# An antibody Fv against a Gemmiger winged helix-turn-helix protein

The target is a winged helix-turn-helix domain-containing protein from Gemmiger, possibly a single domain of it.

Target sequence: MLPTQTECPLQYADIELWPDGRTLQHGVPVALSPTERALLAAFILQAGRALSRRQLLAQVWGVAGGLRTRTVDIHVNHLRRKLGPGLRLVTVFGVGYRLEREG

Starting Fv, numbered sequentially along each chain: VH: QVQLQQSGPGLVKPSQTLSLTCGISGDSVSSSSAIWNWLRQSPSRGLEWLGRTFYFDNWLNDYAVSMKSRITINPDTSRNQFSLQLNSVTPEDTAVYYCARQGLNDDDEYFEGMVVWGRGTLVTVSS VL: QSVLTQPPSASGTPGQRVTISCSGSSSNIGATNVNWYQQVPGKPPKLLIYYNNQRPSGVSDRFSGSKSGTSASLAISGLQSEDEADYYCEAKYFFTFSKVFGGGTKLTVL

Backbone model:
Amino acid sequence: MLPTQTECPLQYADIELWPDGRTLQHGVPVALSPTERALLAAFILQAGRALSRRQLLAQVWGVAGGLRTRTVDIHVNHLRRKLGPGLRLVTVFGVGYRLEREG
Amino acid sequence: QVQLQQSGPGLVKPSQTLSLTCGISGDSVSSSSAIWNWLRQSPSRGLEWLGRTFYFDNWLNDYAVSMKSRITINPDTSRNQFSLQLNSVTPEDTAVYYCARQGLNDDDEYFEGMVVWGRGTLVTVSS
Amino acid sequence: QSVLTQPPSASGTPGQRVTISCSGSSSNIGATNVNWYQQVPGKPPKLLIYYNNQRPSGVSDRFSGSKSGTSASLAISGLQSEDEADYYCEAKYFFTFSKVFGGGTKLTVL
């Protein structure tokens, strides 16, 4: 039923995000909503790049010209709470958010 | 009314670069409410999304994983158009290519979906 | 092979209700939103349903969409001869930026 496992998990620090939606931290499941998983994936894929709220709306919510920029802030806050400081997700004032590269 | 006008050659030789252009009327390629997509369609592979370009605070491009090594999509604000370049083509790249605008024009709410499509351009890759 | 599975064909008579299924996985439909497109031969696709169940302006309320788990469905009520077309579902992978389509369903109005 599921596609063959052709992709490895996305990894960041002690966090693993699997294609089937499982999120693990130190090997322990962390419950993320579908939107939270998609937002986490977008940050991991673009680690080191500052992303505006509008860019994140396009990439995660799949919409053009969105006016719901506060939704991004809410979900970033949820990720920070659920995954803790090991997720080095910083606010870039006047720009948006950046997941810092490891190392 | 937003309209998309596609142009480019219909025949490309293997190993060469496929180049197509999508002109935009009734909107701007740098519109903060639009995302500009390229897709293709063939009998053997169906509809395939290739990638997109958009200007939300800065230019971003997203490409299909399978195409990432061969594809470039470029906006041109002076001509109000966006282009597709696909390198190193093979006969498997033969398809009808479409450009499409993602986004609706209504209200403060944002939305998904490709609402406006070009008419399509058949590109044949053959010796 | 298409990532999303649709029946290759469907049929009905004028006035009937027809549904077209779209089956995916937890990495696409289960985690993202589904769009539906109608394609009349010789023309580009036309958006029918976005965000699982929303209709763009100008699309008849005879078309409706739904999503449950890893599957989505397009329903067409009051079937008319002009509904004869190909229908495609679309979703994306949550862990990449790739959009994916179903293989299409050819609807015949008998």

All structures and binding outcomes here are computed predictions, and none has been measured.

## Trial 1: VL F95Y

If the starting design takes VL F95Y, it is predicted to bind more strongly. This CDR-L3 ring lies against P19 in a target loop both before and after gaining its hydroxyl. Elsewhere, VH F111 picks up a contact with target G62. Aromatic rings stack well on proline, but the contacts leave the hydroxyl's benefit unexplained. The variant becomes the template, the best design so far, on which the next trial builds.

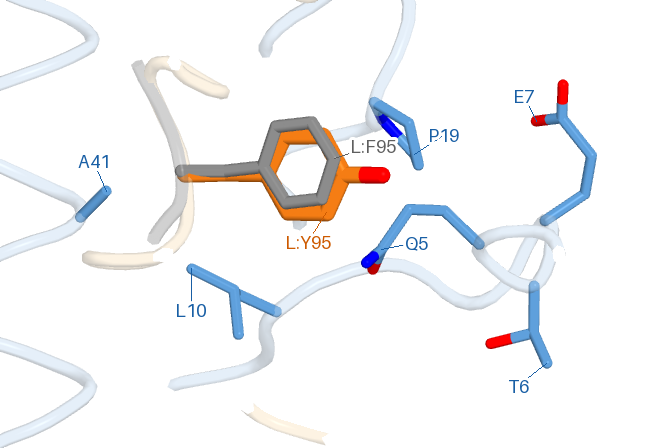
VL F95Y near target Q5, T6 and P19, with the old side chain gray, the new one orange and target residues blue. Only one of the repeated predictions is pictured each time, with dashes for its possible hydrogen bonds; the discussion ignores those that don't recur across predictions.

## Trial 2: VH F111L/VL F94K

VH F111L/VL F94K likely binds far more loosely than the template, according to the prediction. The variant cannot be placed reliably on the target. In the template, VH F111 of CDR-H3 covers target G62, V63 and A64 and shares a backbone hydrogen bond with G62. VL F94 rests on target L17, P19, G21, R37 and A38. Lysine would put a positive charge on this largely nonpolar patch, close to an arginine, though either mutation could be responsible.

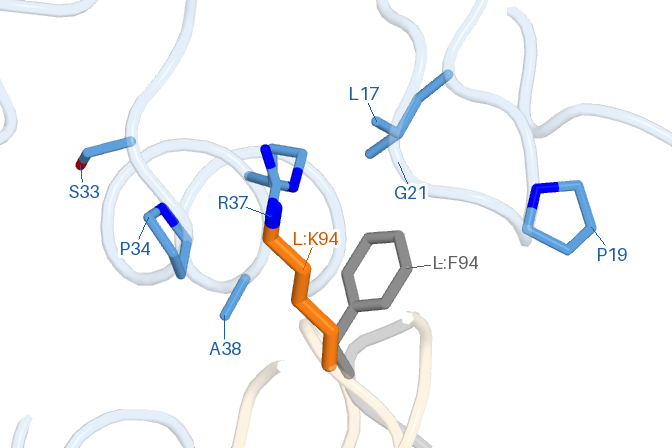
VL F94K laid onto the template's complex, near target L17, P19, R37 and A38.

## Trial 3: VH F111S/VL F97L

Think of VH F111S/VL F97L as a large downgrade to predicted binding. VH S111 only grazes target G62, giving up the ring's packing and the backbone hydrogen bond. VL L97 keeps the helical target residues A42, L45 and Q59 but lets go of Q46. The Fv shifts, bringing VL Y95 onto target L10 and W18 and taking VL F94 off P19. Smaller side chains probably fill these sites less well, but their separate costs are unknown.

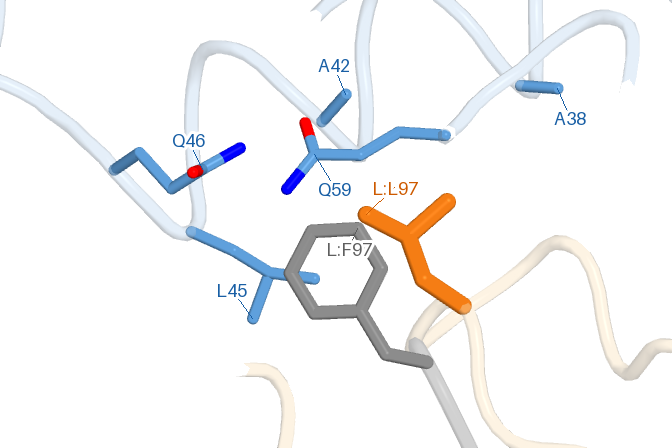
VL F97L beside target A42, L45, Q46 and Q59.

## Trial 4: VL K92D

With VL K92D, the binder is expected to hold the target less strongly. The CDR-L3 lysine hydrogen bonds to the backbone of target Q59, while aspartate makes no lasting contact. Being short and unable to donate a hydrogen bond, it is presumably a poor partner for a backbone carbonyl. As the Fv moves, VL Y95 bonds to the backbone of target C8, but VH F111 leaves target A64 and VL F94 leaves G21.

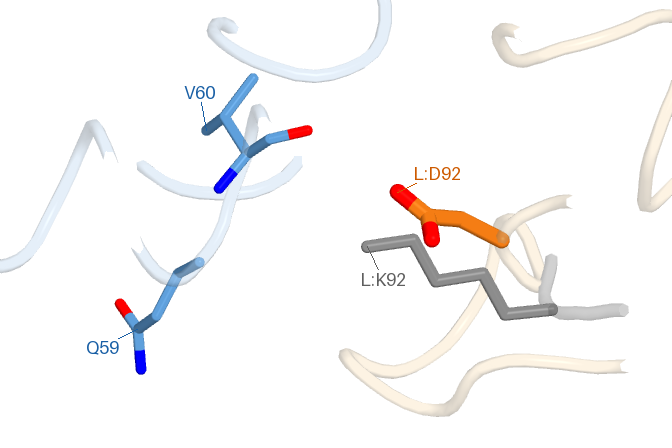
VL K92D near target Q59 and V60.

## Trial 5: VL F94D

The forecast for VL F94D is much looser binding than the template's. No dependable arrangement of the complex emerges, and here a single mutation is enough. Nearby target R37 might seem to invite an acid, but the phenylalanine also covers target L17, P19, G21 and A38. Aspartate probably covers too little of this surface and is costly to strip of water.

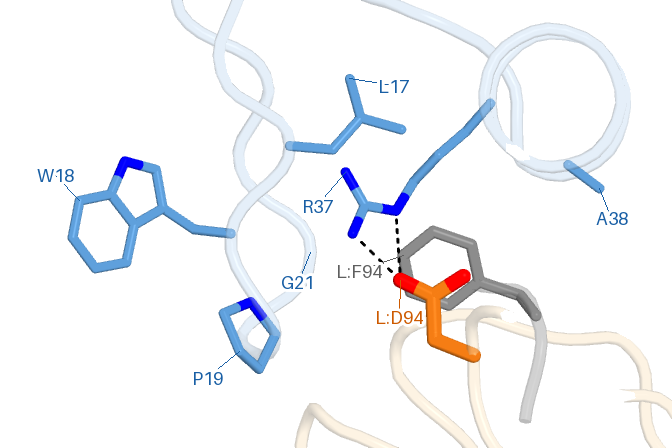
VL F94D among target L17, P19, G21, R37 and A38.

## Trial 6: VL Y93D/F97Y

Regard VL Y93D/F97Y as a major setback for predicted binding. The Fv finds no convincing position. In the template, VL Y93 leans on target Q5, and VL F97 lies across target A42, L45, Q46 and Q59. Losing the first ring could matter, as could pushing a hydroxyl into the second site, and this trial cannot separate the two.

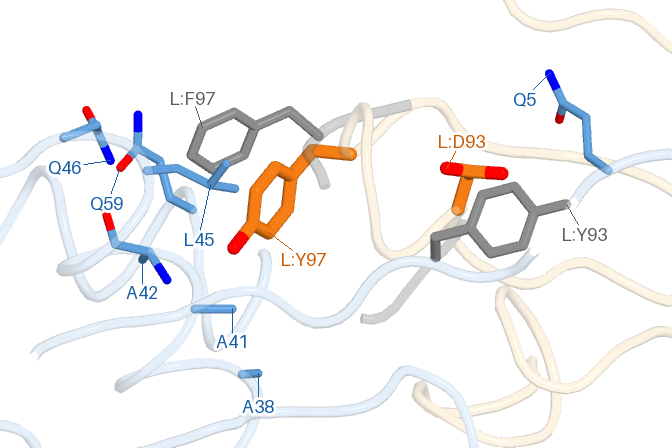
VL Y93D/F97Y with target Q5, A42, L45, Q46 and Q59.

## Trial 7: VH D57G

If the template takes VH D57G, it is predicted to bind far less strongly. This CDR-H2 aspartate sits against target S52 and hydrogen bonds to it, whereas the glycine variant has no reliable placement. Glycine removes the bonding group and also frees the backbone, so the loss may reflect both a missing anchor and a floppier loop.

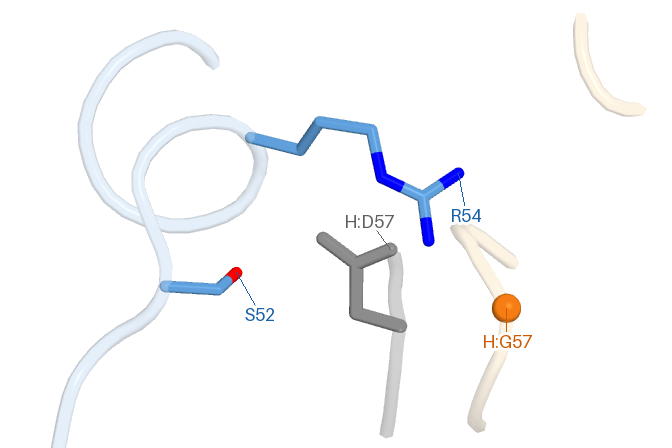
VH D57G beside target S52 and R54.

## Trial 8: VL K92H/F94N

VL K92H/F94N comes out as a probable large loss of affinity in the prediction. How it would sit on the target is unresolved. Histidine replaces the longer lysine that reaches the backbone of target Q59, and asparagine replaces the ring between target P19 and R37. A small polar residue may suit that patch poorly even without a charge, although the histidine confounds this reading.

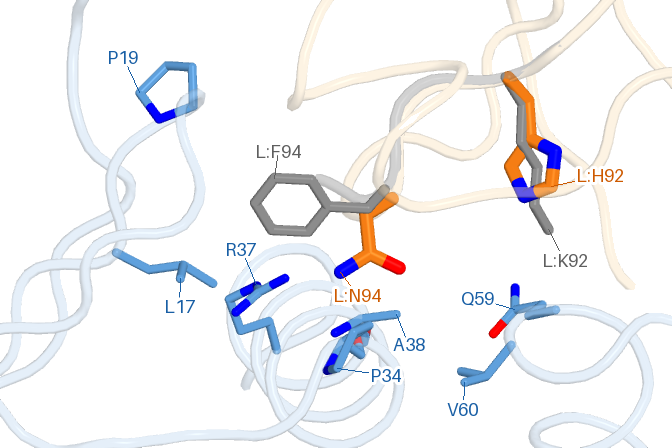
VL K92H/F94N laid onto the template's complex, near target P19, R37, A38 and Q59.

## Trial 9: VH F111I/VL S26K

Think of VH F111I/VL S26K as a steep drop in predicted binding. VH I111 fails to hold the target's G62–A64 loop. In CDR-L1, VL S26 hydrogen bonds to the backbone of target D20, but lysine merely brushes that residue. The Fv repositions, with VH I35 and F56 meeting target A64. A branched side chain may substitute badly for the flat ring, but the lost serine bond could also account for the result.

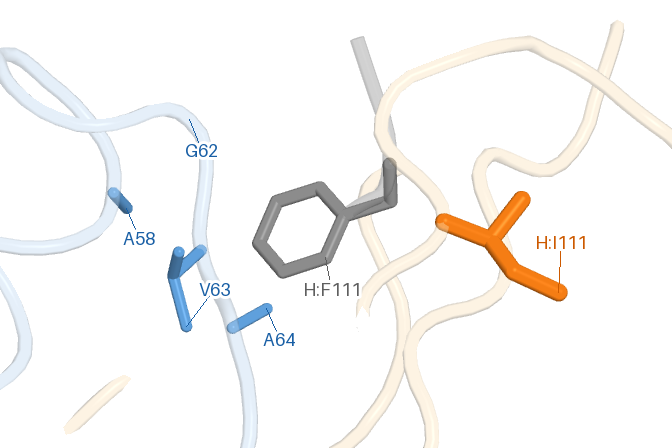
VH F111I near target G62, V63 and A64.

## Trial 10: VH R52N/N58S/Y110D/VL F94D

Given VH R52N/N58S/Y110D/VL F94D, the binder is expected to bind much more weakly. No trustworthy complex results. In the template, VH R52 skims target A58 and Q59, VH N58 has a backbone hydrogen bond with target Q55, and VH Y110 lies on target V63 and R68, bonding to the latter. Since VL F94D is already very damaging alone, we learn little about the VH mutations.

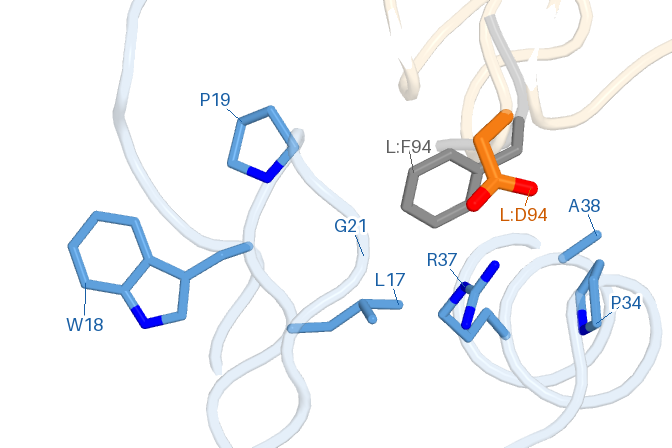
VL F94D laid onto the template's complex, near target L17, P19, R37 and A38.

## Trial 11: VL F94E

The computed verdict on VL F94E is far looser binding than the template's. Again the Fv has no well-defined position. Glutamate reaches farther than aspartate, yet does not rescue the site. This suggests that covering target L17, P19 and A38 matters more than offering a charge to target R37.

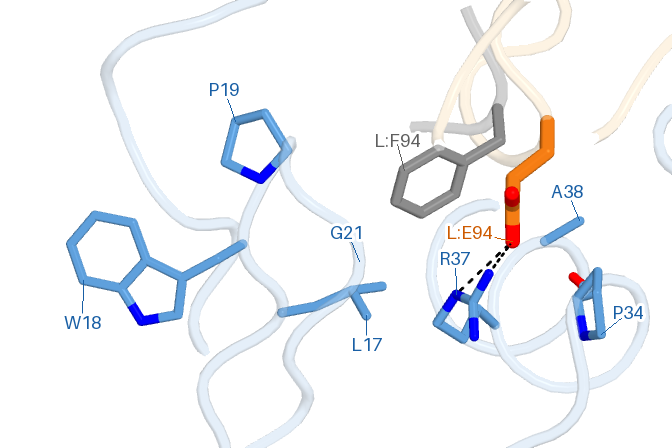
VL F94E among target L17, P19, R37 and A38.

## Trial 12: VH G103P/N105Y/E109D/VL F94W

Count VH G103P/N105Y/E109D/VL F94W as an upgrade to predicted binding. VL W94 keeps the phenylalanine's contacts and adds a hydrogen bond to the backbone of target P19, plausibly through its indole NH. In CDR-H3, VH D109 settles on target V63 and forms a salt bridge with R68, where glutamate only skimmed V63 and A64. VH Y105, previously out of contact, grazes target V63 and A64. VH 103 stays off the target, though proline may stiffen the loop.

The Fv shifts, so that VH F54 meets target Q59, VH F56 meets A64 and VH L104 meets A58. VH F111 gives up target G62 and V63, showing that those contacts are dispensable in this setting. No one mutation can claim the gain, and all four enter the template.

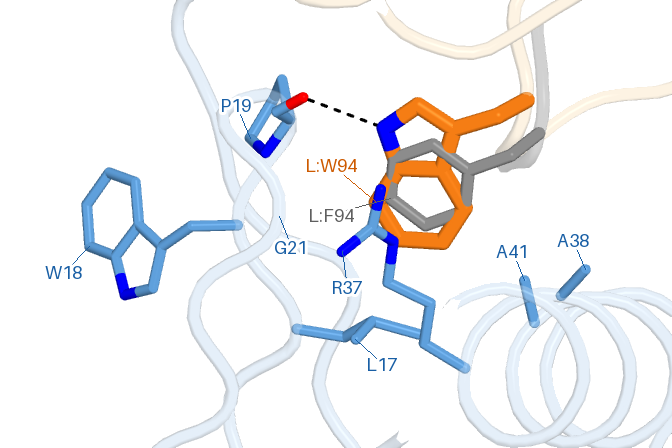
VL F94W among target L17, P19, G21, R37 and A38.

## Trial 13: VH I35F/D108E

If the new template takes VH I35F/D108E, it is predicted to bind more strongly. In CDR-H1, the isoleucine has no steady partner, while phenylalanine reaches A58 on a target helix. VH 108 stays at the fringe of target G62 and V63 with either acid. VH L60 loses target Q59, and VH L104 loses V63. A ring covering the small alanine is a plausible source of the gain, though it is not tested alone. Both mutations carry forward.

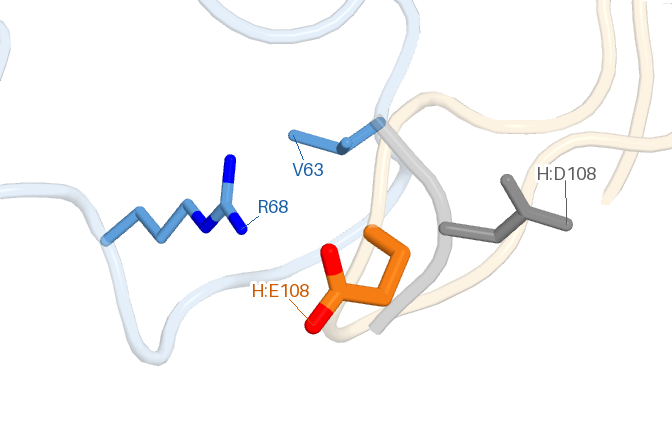
VH D108E near target V63 and R68.

## Trial 14: VL Y95S

VL Y95S is modelled as likely looser than the template. By now the tyrosine rests on target T6 and P19 and hydrogen bonds to the backbone of Q5 and T6. Serine touches target L10 instead, and VL S27 loses target P19. A hydroxyl alone is apparently insufficient without a ring to cover the proline and carry it to the target's N-terminal loop.

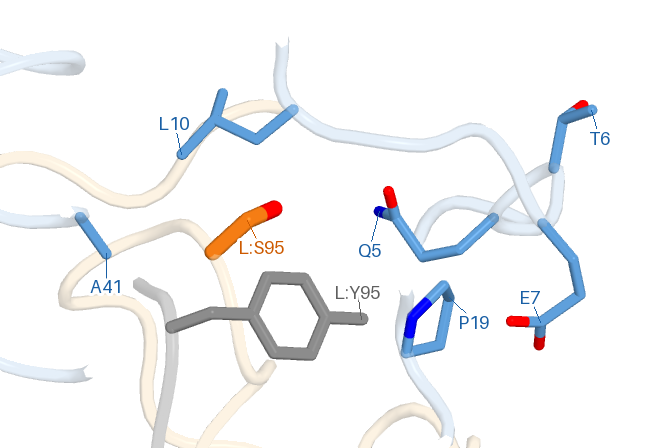
VL Y95S near target Q5, T6, L10 and P19.

## Trial 15: VH S32P

Think of VH S32P as roughly neutral for predicted binding. This CDR-H1 serine lightly brushes target R54 and A64, and proline brushes only A64. Such a peripheral position probably has little to gain or lose. The template keeps serine.

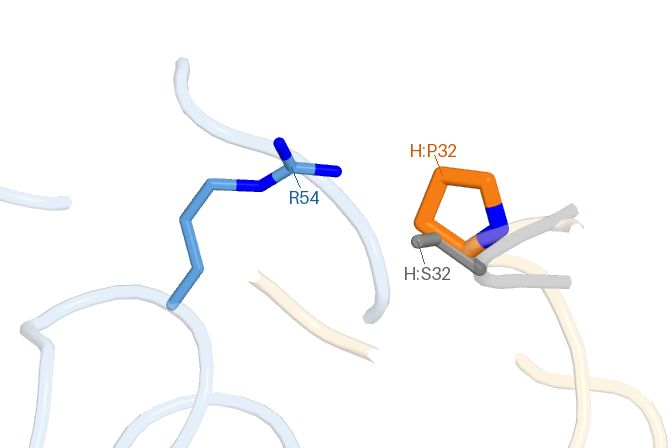
VH S32P near target R54.

## Trial 16: VH F56Y/VL T96Y

With VH F56Y/VL T96Y, the binder is expected to bind less strongly. VH Y56 preserves the phenylalanine's packing on target R54, Q55, A58 and A64, and its backbone hydrogen bond with Q55. VL Y96 presses on target L45, which threonine only grazes. These contacts do not explain the loss, a reminder that more contact need not mean better predicted binding.

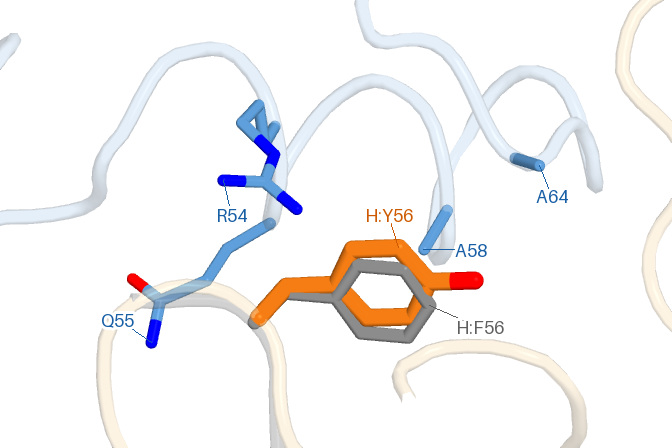
VH F56Y against target R54, Q55, A58 and A64.

## Trial 17: VH Y105G/E108D/VL W94F/Y95F

The prediction puts VH Y105G/E108D/VL W94F/Y95F below the template in binding strength. Both VL rings still lie on target P19, but their hydrogen bonds to the backbone of target P19, Q5 and T6 disappear. VL 94 also trades target A38 for G21, and VL 95 leaves T6.

VH G105 keeps the backbone bond with target A64 and adds one with G62. VH D108 grazes target R68 instead of G62 and V63, VH D107 gains target G65 and L67, and VH D57 stops packing on target R54. The missing VL hydrogen bonds may outweigh the CDR-H3 gains, though no mutation is isolated.

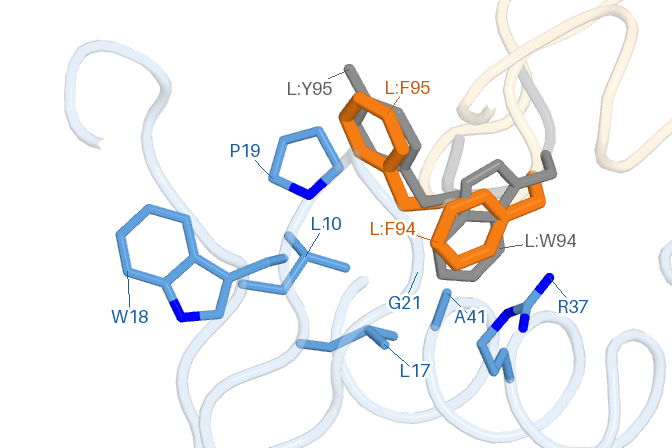
VL W94F/Y95F near target L17, P19, G21 and R37.

## Trial 18: VH F56W/Y105L/D107W/E108D

Regard VH F56W/Y105L/D107W/E108D as a large downgrade to predicted binding. VH W56 retains target R54, Q55 and A64 but loses A58, and neighboring VH D57 again stops packing on R54. VH L105 keeps the backbone bond with target A64, and VH W107 skims V63 and A64, where aspartate had no steady contact.

VH D108 gains a salt bridge with target R68, while VH L104 and Y110 add packing on target V63, and Y110 on G62. Tryptophan may fit VH 56 poorly, but the contacts do not account for so large a loss.

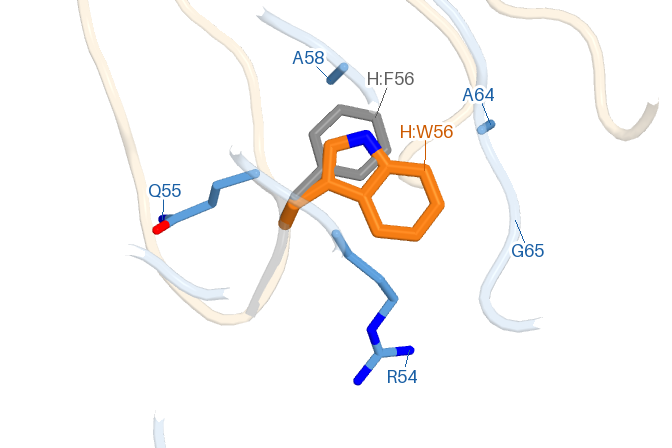
VH F56W against target R54, Q55, A58 and A64.

## The resulting design

The best design is the template from trial 13, carrying VH I35F/G103P/N105Y/D108E/E109D and VL F94W/F95Y. It is predicted to bind far better than the starting Fv, with a confidently modelled interface.

Final sequences: VH: QVQLQQSGPGLVKPSQTLSLTCGISGDSVSSSSAFWNWLRQSPSRGLEWLGRTFYFDNWLNDYAVSMKSRITINPDTSRNQFSLQLNSVTPEDTAVYYCARQPLYDDEDYFEGMVVWGRGTLVTVSS VL: QSVLTQPPSASGTPGQRVTISCSGSSSNIGATNVNWYQQVPGKPPKLLIYYNNQRPSGVSDRFSGSKSGTSASLAISGLQSEDEADYYCEAKYWYTFSKVFGGGTKLTVL

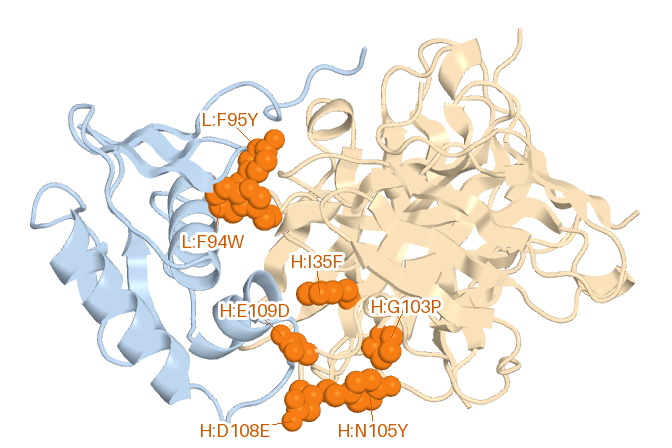
The whole final complex, with the target pale blue, the binder pale orange and side chains that differ from the start as orange spheres.

## What this target wants from a binder

The predictions favor an aromatic CDR-L3. VL 94 needs a large ring over target L17, P19, R37 and A38, and the best design uses tryptophan, which also bonds to the target backbone. VL 95 does best with tyrosine, covering target P19 and reaching the backbone of Q5 and T6. VL F97, on target A42, L45, Q46 and Q59, is worth keeping, although its replacements are only tested alongside other mutations. Lysine is preferred to aspartate at VL 92.

In VH, the predictions favor aspartate at 57, which bonds to target S52 and, in the final design, forms a salt bridge with R54. With less certainty, they favor phenylalanines at VH 35 and 56 around target A58, and a CDR-H3 that follows the target's G62–G65 loop.

Above all, avoid acids at VL 94 and glycine at VH 57, and do not shrink VL 95 to serine. Be wary of replacing VH F111 or enlarging VH F56, since every combination that does so lowers predicted binding.